Student: The target is a eukaryotic dynein light chain, with this sequence: MVDPRPTIKNADMAEDMQQEAVECAVRAFEKYTVEKDIAAFMKKEFDKKYGSTWHCIVGRNFGSYVTHETKHFIYFYLDQIAILLFKSG

The starting binder is a nanobody: EVQLVESGGGLVQPGGSLRLSCAASGFIFGNFHMSWVRQAPGKGLEWVADINSDGSETYYVDSVKGRFTISRDNAKKSLYLQMNSLRAEDTAVYYCARVVRMGDDSSYMTHRGQGTLVTVSS

Here is the predicted structure of the unmutated complex.
């Protein structure tokens, strides 16, 4: 049985917002193959839904060190693509 | 609009074979993991087989190992299940499911088709 709400290992974010981040990433994967387009889609959707300013990084192999607003940070994978999404600004 | 349309179900005798197909549309098929799940009469959903986005890894529930083979053709946006040595216990509605993996330990079903009925009976 597929678990509809798997545990995200690196998040400081309300659970319903985490669910939206995953669903938003799925919608991006339906439309785009280029990582920067996926990131742009997610950033724009989150700015629209939750207010500016969000930042999103999408890739297979990157380091990151960021400052984020409390309860507005998530880092997760879809397949082998890492997605970092956070609000700062 | 995301669509998954299963076909190939039917009535077959024990020991027989069937090949299920699933036609996908409305999304970039090669970006997603895919699964076959089934629901026997009066039972819940059971995961049957899983295949990653490029087809290089497959996984099966123990009860079907050696009898069922999952495969995909990304150019044709199609998922398949070859079912051999069928048994009465394989009787179920079989669904094609689109799945995302959330790291090594978890999966999330994002869409499921309407299903195709497989009946294994004398």
């Amino acid at each position: 049985m597929v678990d509809p709400r798997p545990t995200i290992k690196n998040a400081d974010m309300a659970e319903d917002m985490q669910q939206e981040a995953v669903e938003c990433a799925v919608r991006a994967f339906e439309k785009y193959t280029v990582e920067k387009d996926i990131a742009a889609f997610m950033k724009k959707e989150f700015d629209k839904k939750y207010g500016s300013t969000w930042h999103c990084i999408v890739g297979r192999n990157f380091g990151s060190y960021v400052t984020h607003e409390t309860k507005h940070f998530i880092y997760f994978y879809l397949d082998q693509i890492a997605i970092l999404l956070f609000k700062s600004g | 609009e995301v669509q998954l349309v299963e076909s190939g179900g039917g009535l077959v005798q024990p020991g027989g074979s069937l090949r299920l197909s699933c036609a996908a549309s409305g999304f970039i098929f090669g970006n997603f993991h895919m699964s076959w799940v089934r629901q026997a009469p009066g039972k819940g959903l059971e995961w049957v087989a899983d295949i990653n986005s490029d087809g290089s890894e497959t996984y099966y529930v123990d009860s079907v190992k050696g009898r069922f083979t999952i495969s995909r053709d990304n150019a044709k946006k199609s998922l398949y299940l070859q079912m051999n040595s069928l048994r009465a216990e394989d009787t179920a509605v079989y669904y094609c499911a689109r799945v995302v993996r959330m790291g090594d330990d978890s999966s999330y079903m994002t869409h499921r088709g309407q299903g195709t009925l497989v009946t294994v009976s004398s």

Where does it sit on the target?

Tutor: It covers a helical stretch carrying the target's Val22, Val26, Phe29 and Glu30, along with nearby strand and loop residues such as Pro6, Tyr32, Leu78 and Asp79. Numbering is sequential along each chain and follows no antibody scheme. All structures and binding effects here are computed predictions, with no experimental measurements behind them.

Student: What does the replacement R101K do in the binder's CDR3?

Tutor: Its predicted effect is positive, and this mutant becomes the best design so far. Arg101 makes a backbone-to-backbone hydrogen bond with the target's Asp79, and Lys101 keeps both that bond and the positive charge. The unchanged contact doesn't explain the advantage of lysine.

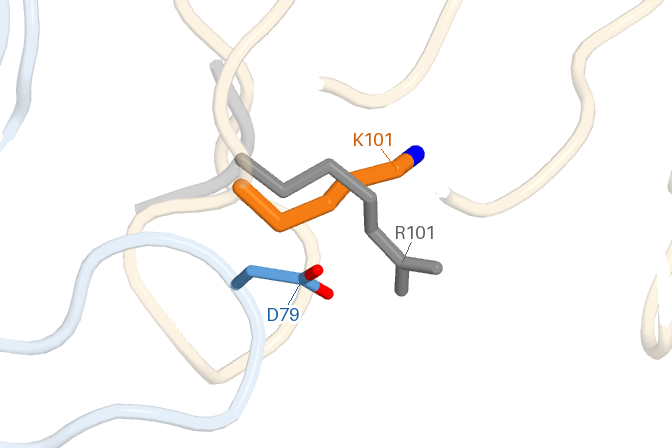
R101K is shown beside target Asp79, with the old side chain gray, the new one orange and the target's residues blue. The close-ups each come from a single predicted structure, whose polar contacts are dashed; a bond that most other predictions lack is treated as absent in the text.

Student: With Lys101 kept, how does F27K in CDR1 fare?

Tutor: The predicted effect is strongly negative. Phe27 rests against the target's Glu30, whereas the lysine mutant cannot be placed reliably on the target. Lysine might seem a natural partner for glutamate, but the ring probably supplies packing or loop support that a flexible, charged chain cannot.

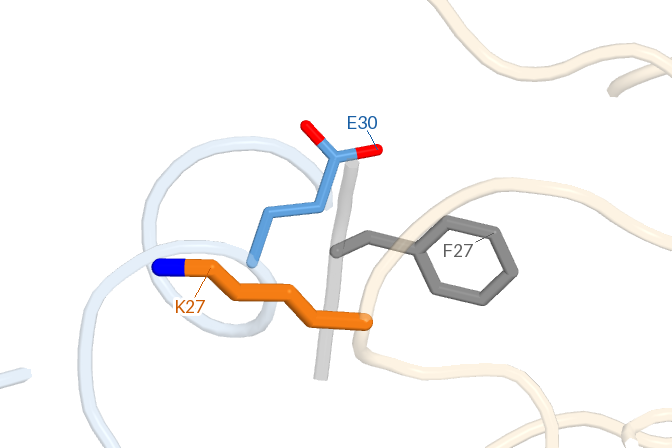
F27K is shown with target Glu30.

Student: And Y108S, in CDR3?

Tutor: This mutant has a negative predicted effect. Tyr108 lies against the target's Pro4, Arg5, Pro6 and Val22, while the small serine finds no lasting contact. The binder shifts, losing the Lys101 bond to Asp79, Met102's contact with Val22 and Thr110's with Val26. The ring may therefore help position much of CDR3.

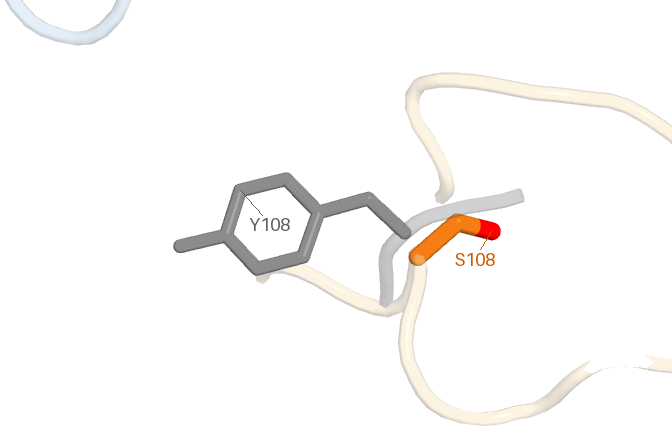
Y108S is shown with the old binder laid onto the new pose.

Student: What happens with N31Y in CDR1?

Tutor: A large negative effect is predicted. Asn31 hydrogen-bonds to the target's backbone at Phe29 and Tyr32, and with tyrosine no trustworthy arrangement of the complex emerges. A short amide suits close approach to a backbone, while tyrosine probably holds its polar group too far out.

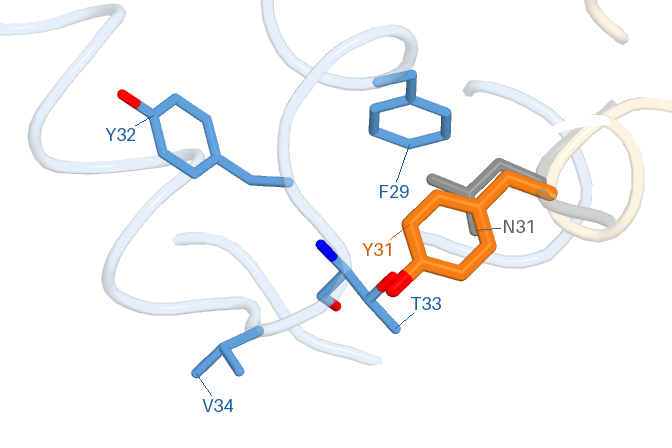
The N31Y mutant is laid onto the earlier pose, beside target Phe29, Tyr32, Thr33 and Val34.

Student: How about G103F in CDR3?

Tutor: The predicted effect is strongly negative. Gly103 only grazes the target's Tyr77, and phenylalanine leaves the binder's placement uncertain. There may be no room for a ring, or the loop may need the backbone angles that glycine allows.

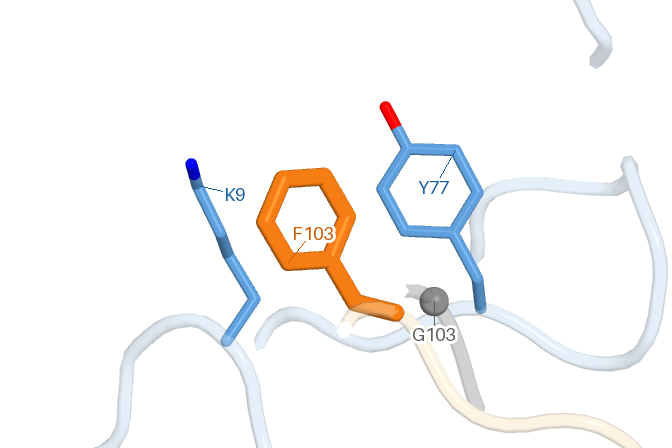
G103F appears with target Lys9 and Tyr77.

Student: What does R98F do in the same loop?

Tutor: It has a large negative predicted effect. Arg98 lies against the target's Glu30 and forms a salt bridge with it. Phenylalanine cannot pair with a carboxylate, and the mutant has no dependable docking position, which suggests that the charge pair is an anchor.

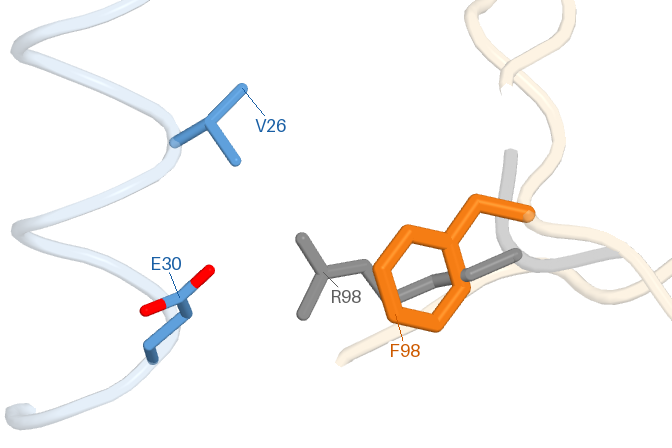
The R98F mutant is laid onto the earlier pose, beside target Val26 and Glu30.

Student: And S107F, further along CDR3?

Tutor: Here the predicted effect is negative. Ser107 brushes the target's Asp3, and phenylalanine merely brushes Met1 and Pro4. Elsewhere, the binder's Ile28 gains contact with Thr33, but its Tyr108 loses Val22. The added ring seems to disturb its neighbour without finding a snug place of its own.

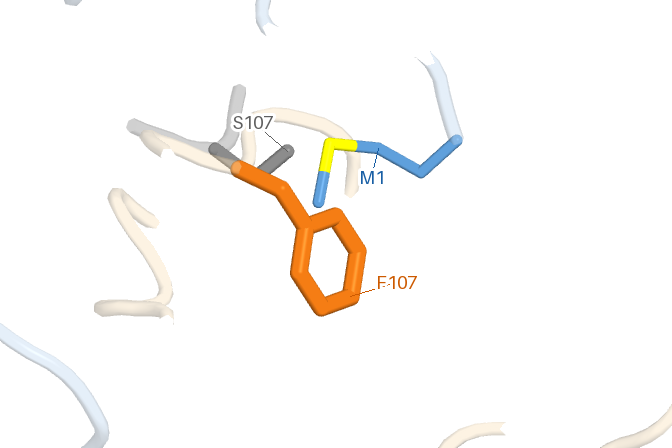
S107F is shown with target Met1.

Student: What comes of N31L in CDR1?

Tutor: The effect is predicted to be strongly negative. Leucine is close to asparagine in size, but its side chain cannot make the hydrogen bonds to the target's Phe29 and Tyr32. The binder shifts, with Leu31 touching Phe29 and Leu78 and bonding backbone to backbone with Asp79. The binder's Phe32 and Trp47 gain contacts, but Phe27 loses the target's Glu30, and Ile28 loses its bond to Glu30 and its contact with Lys31. The new contacts apparently don't compensate.

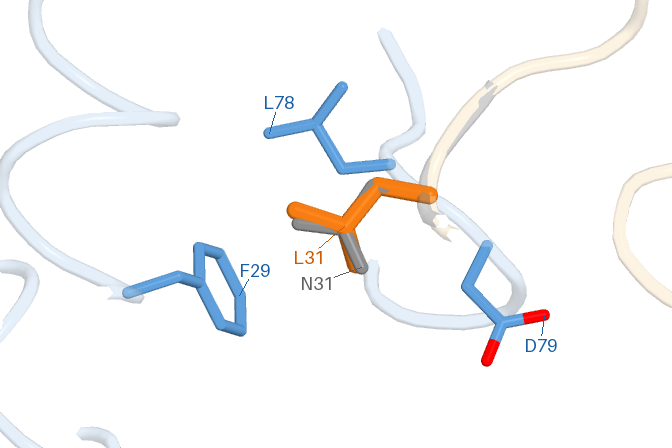
N31L appears with target Phe29, Leu78 and Asp79, the old binder laid onto the new pose.

Student: How does I28K fare, also in CDR1?

Tutor: Its predicted effect is negative. Like isoleucine, lysine bonds through its backbone to the target's Glu30 and lies against Glu30, Lys31 and Tyr32. The contacts don't account for the difference, though a branched hydrophobic side chain may hold this surface more steadily.

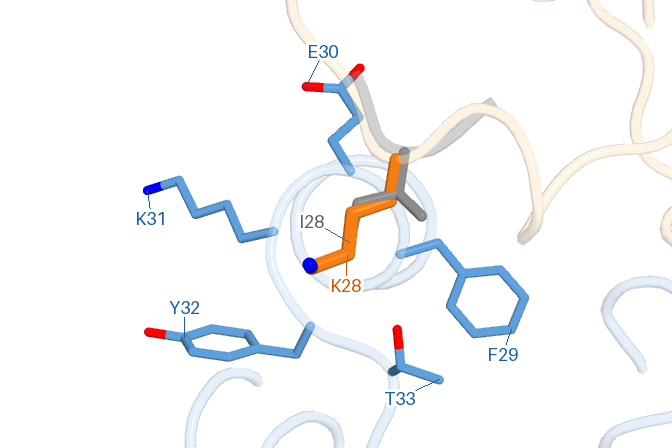
I28K is shown with target residues Phe29 through Thr33.

Student: What about F32M in that loop?

Tutor: The predictions give a large negative effect. The binder's Phe32 sits against Val26, Phe29 and Glu30 on the target helix, and the methionine mutant has no reliable placement. Hydrophobicity alone seems insufficient, so the flat, rigid shape of the ring probably matters.

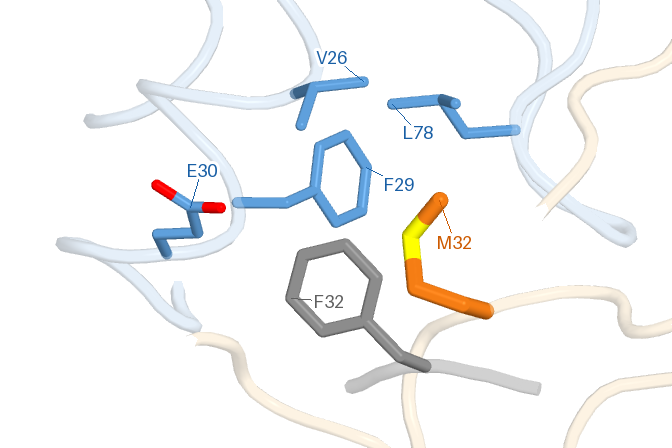
F32M appears with target Val26, Phe29, Glu30 and Leu78.

Student: What does S53N do in CDR2?

Tutor: The predicted effect is positive, so Asn53 joins Lys101 in the best design so far. Both serine and asparagine only skim the target's Asp79. An amide is a reasonable neighbour for a carboxylate, but no new bond appears to explain the gain.

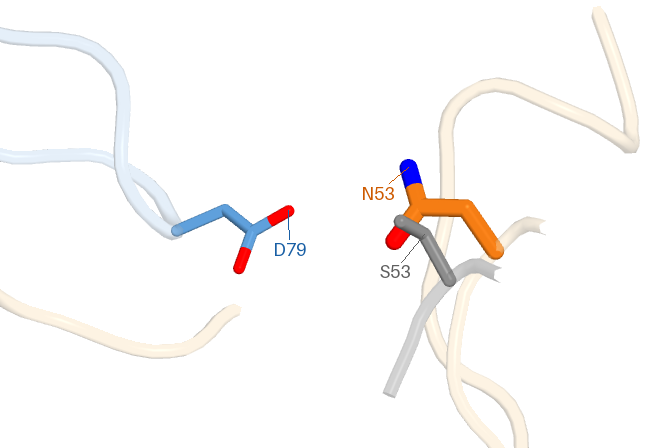
S53N is shown with target Asp79.

Student: How does N31L fare with Asn53 present?

Tutor: Again the predicted effect is strongly negative. Asn31's bonds to the target backbone at Phe29 and Tyr32 give way to leucine packing against Phe29 and Leu78, with a backbone bond to Asp79. The binder sits differently, which supports the idea that asparagine helps set its orientation.

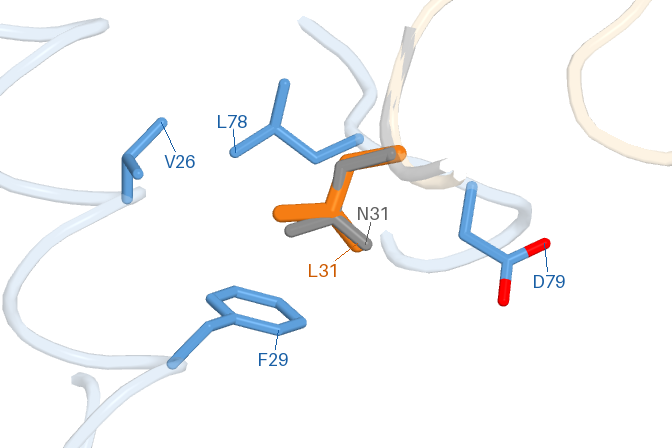
N31L appears with target Val26, Phe29, Leu78 and Asp79, the old binder laid onto the new pose.

Student: And Y108R in CDR3?

Tutor: That replacement has a large negative predicted effect. In the best design so far, Tyr108 rests on the target's Pro6, whereas arginine hardly reaches Pro4. The binder moves, bringing its Val100 and Thr110 against Pro4, while Lys101 loses its bond to Asp79 and Met102 leaves Pro6 and Leu78. Aromatic rings pack well against proline, and neither serine nor arginine seems able to substitute.

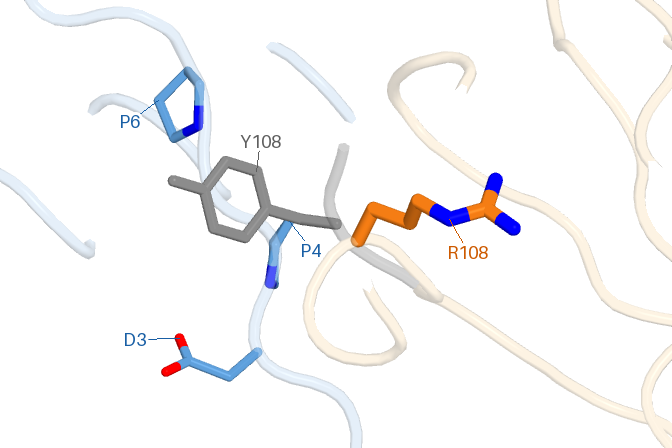
Y108R is shown with target Asp3, Pro4 and Pro6.

Student: What happens next door, with M109I?

Tutor: The predicted effect is about neutral, and the best design so far keeps methionine. Met109 touches the target's Asp3 and hydrogen-bonds to it through the binder's backbone, while isoleucine touches Met1 instead. These particular contacts with the target's N-terminal end appear exchangeable.

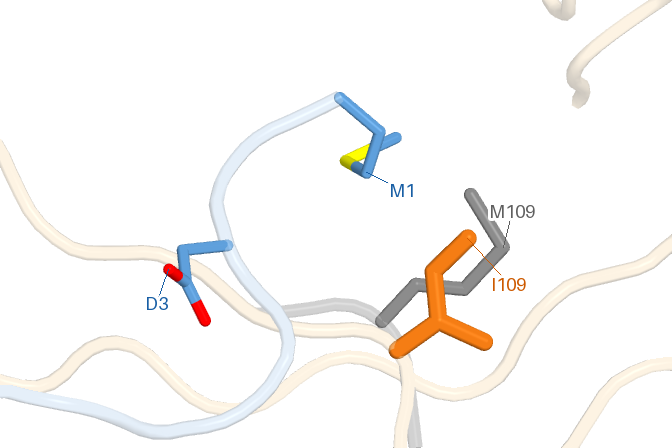
M109I appears with target Met1 and Asp3.

Student: How about T110D, also in CDR3?

Tutor: A positive effect is predicted, and Asp110 is carried into the best design so far. Thr110 has only a glancing contact with the target's Asp3, and aspartate an equally light one with Val26. Meanwhile the binder's Val100 trades the target's Leu78 for Val26. The benefit may come from how the loop settles, since aspartate's own contact doesn't explain it.

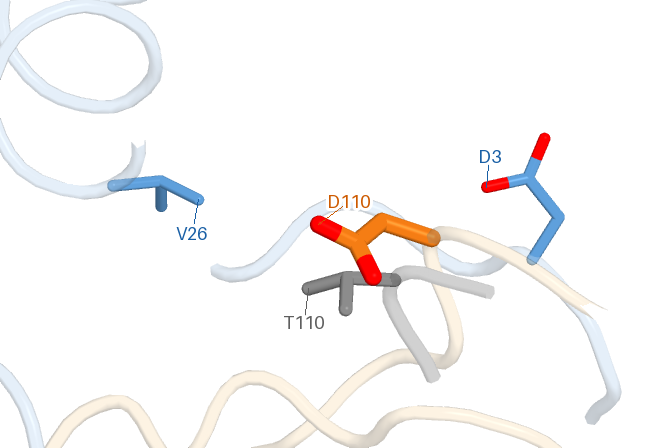
T110D is shown with target Asp3 and Val26.

Student: What does N31W do in CDR1 of that design?

Tutor: Its predicted effect is strongly negative. Asn31 still bonds to the target's backbone at Phe29 and Tyr32, but with tryptophan the complex has no convincing arrangement. As with tyrosine, a bulky ring probably cannot reproduce the amide's close fit.

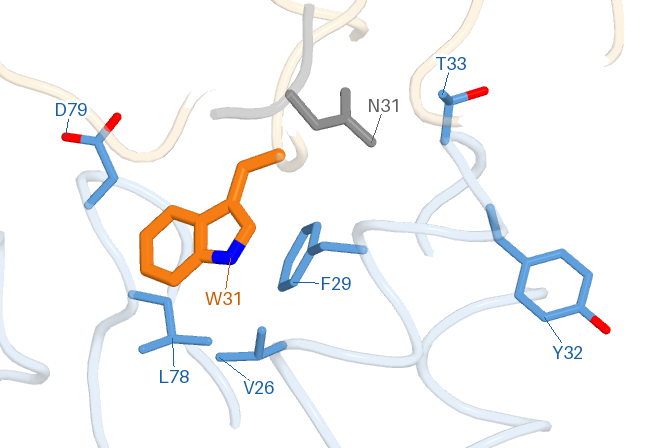
N31W appears with target Val26, Phe29, Tyr32, Thr33, Leu78 and Asp79.

Student: And I28Q?

Tutor: The predicted effect is negative, and by a wide margin. Glutamine keeps the backbone bond to the target's Glu30 and the packing against Glu30 and Lys31, but touches Thr33 in place of Tyr32. Together with the lysine mutant, this suggests that a hydrophobic side chain contributes something beyond the backbone bond.

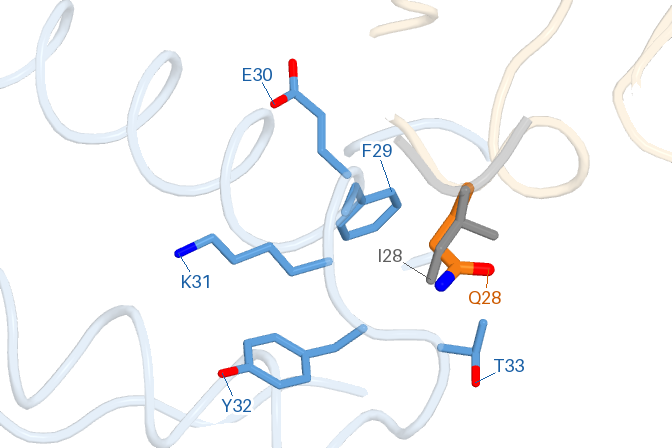
I28Q is shown with target residues Phe29 through Thr33.

Student: How does N31R fare?

Tutor: It has a negative predicted effect. Arginine keeps a hydrogen bond to the target's backbone at Tyr32, but only packs against Phe29, where asparagine makes a bond. The binder's Tyr108 and Met109 gain contacts with the target's Met1 and Val2, respectively. Retaining part of the hydrogen bonding may be why arginine costs less than leucine, tyrosine or tryptophan.

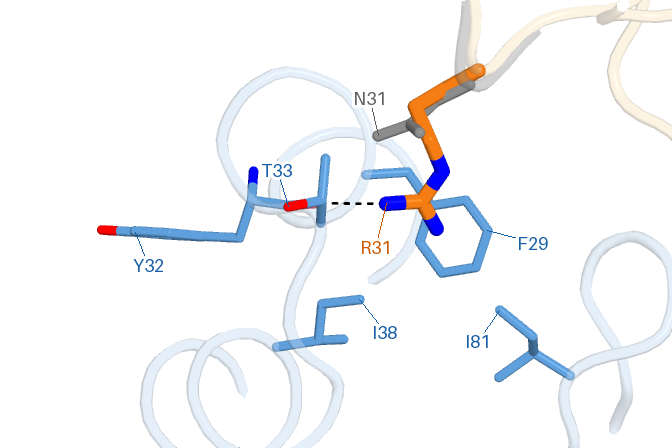
N31R appears with target Phe29, Tyr32, Thr33, Ile38 and Ile81.

Student: Which design ranks highest overall?

Tutor: The one combining R101K, S53N and T110D. Relative to the start, their joint predicted effect is strongly positive, and the interface is modelled with confidence. Its sequence is: EVQLVESGGGLVQPGGSLRLSCAASGFIFGNFHMSWVRQAPGKGLEWVADINNDGSETYYVDSVKGRFTISRDNAKKSLYLQMNSLRAEDTAVYYCARVVKMGDDSSYMDHRGQGTLVTVSS

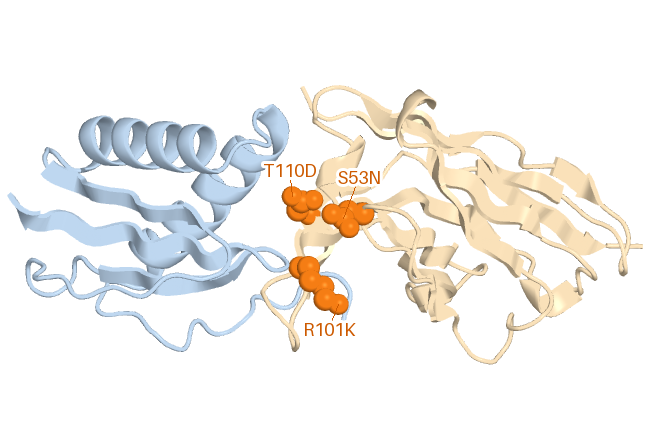
The whole final complex is shown with the target pale blue, the binder pale orange and the side chains that differ from the start as orange spheres.

Student: So what does this target want from a binder?

Tutor: The predictions favor a CDR1 fitted closely to the target helix. That means aromatic rings at binder positions 27 and 32, hydrophobic isoleucine at 28, and the small amide of Asn31 bonding to the target's backbone. Phe27, Ile28 and Phe32 all touch the target's Glu30, whose charge is met by the binder's Arg98.

Elsewhere in CDR3, they favor glycine at 103 and tyrosine at 108, although Tyr108 is not among the final design's main contacts. The binder's Val100 and Met102 cover hydrophobic surface at the target's Pro6, Val22, Val26 and Leu78, and its His33 hydrogen-bonds to Asp79, but no mutant tests those positions. Lys101, Asn53 and Asp110 are each preferred to the starting residue, for reasons the contacts leave unclear.

The predictions disfavor lysine at 27, long polar side chains at 28, bulky or nonpolar ones at 31, added rings at 103 or 107, and the loss of Arg98 or of the rings at 32 and 108. They favor keeping that core intact and making modest polar replacements around it.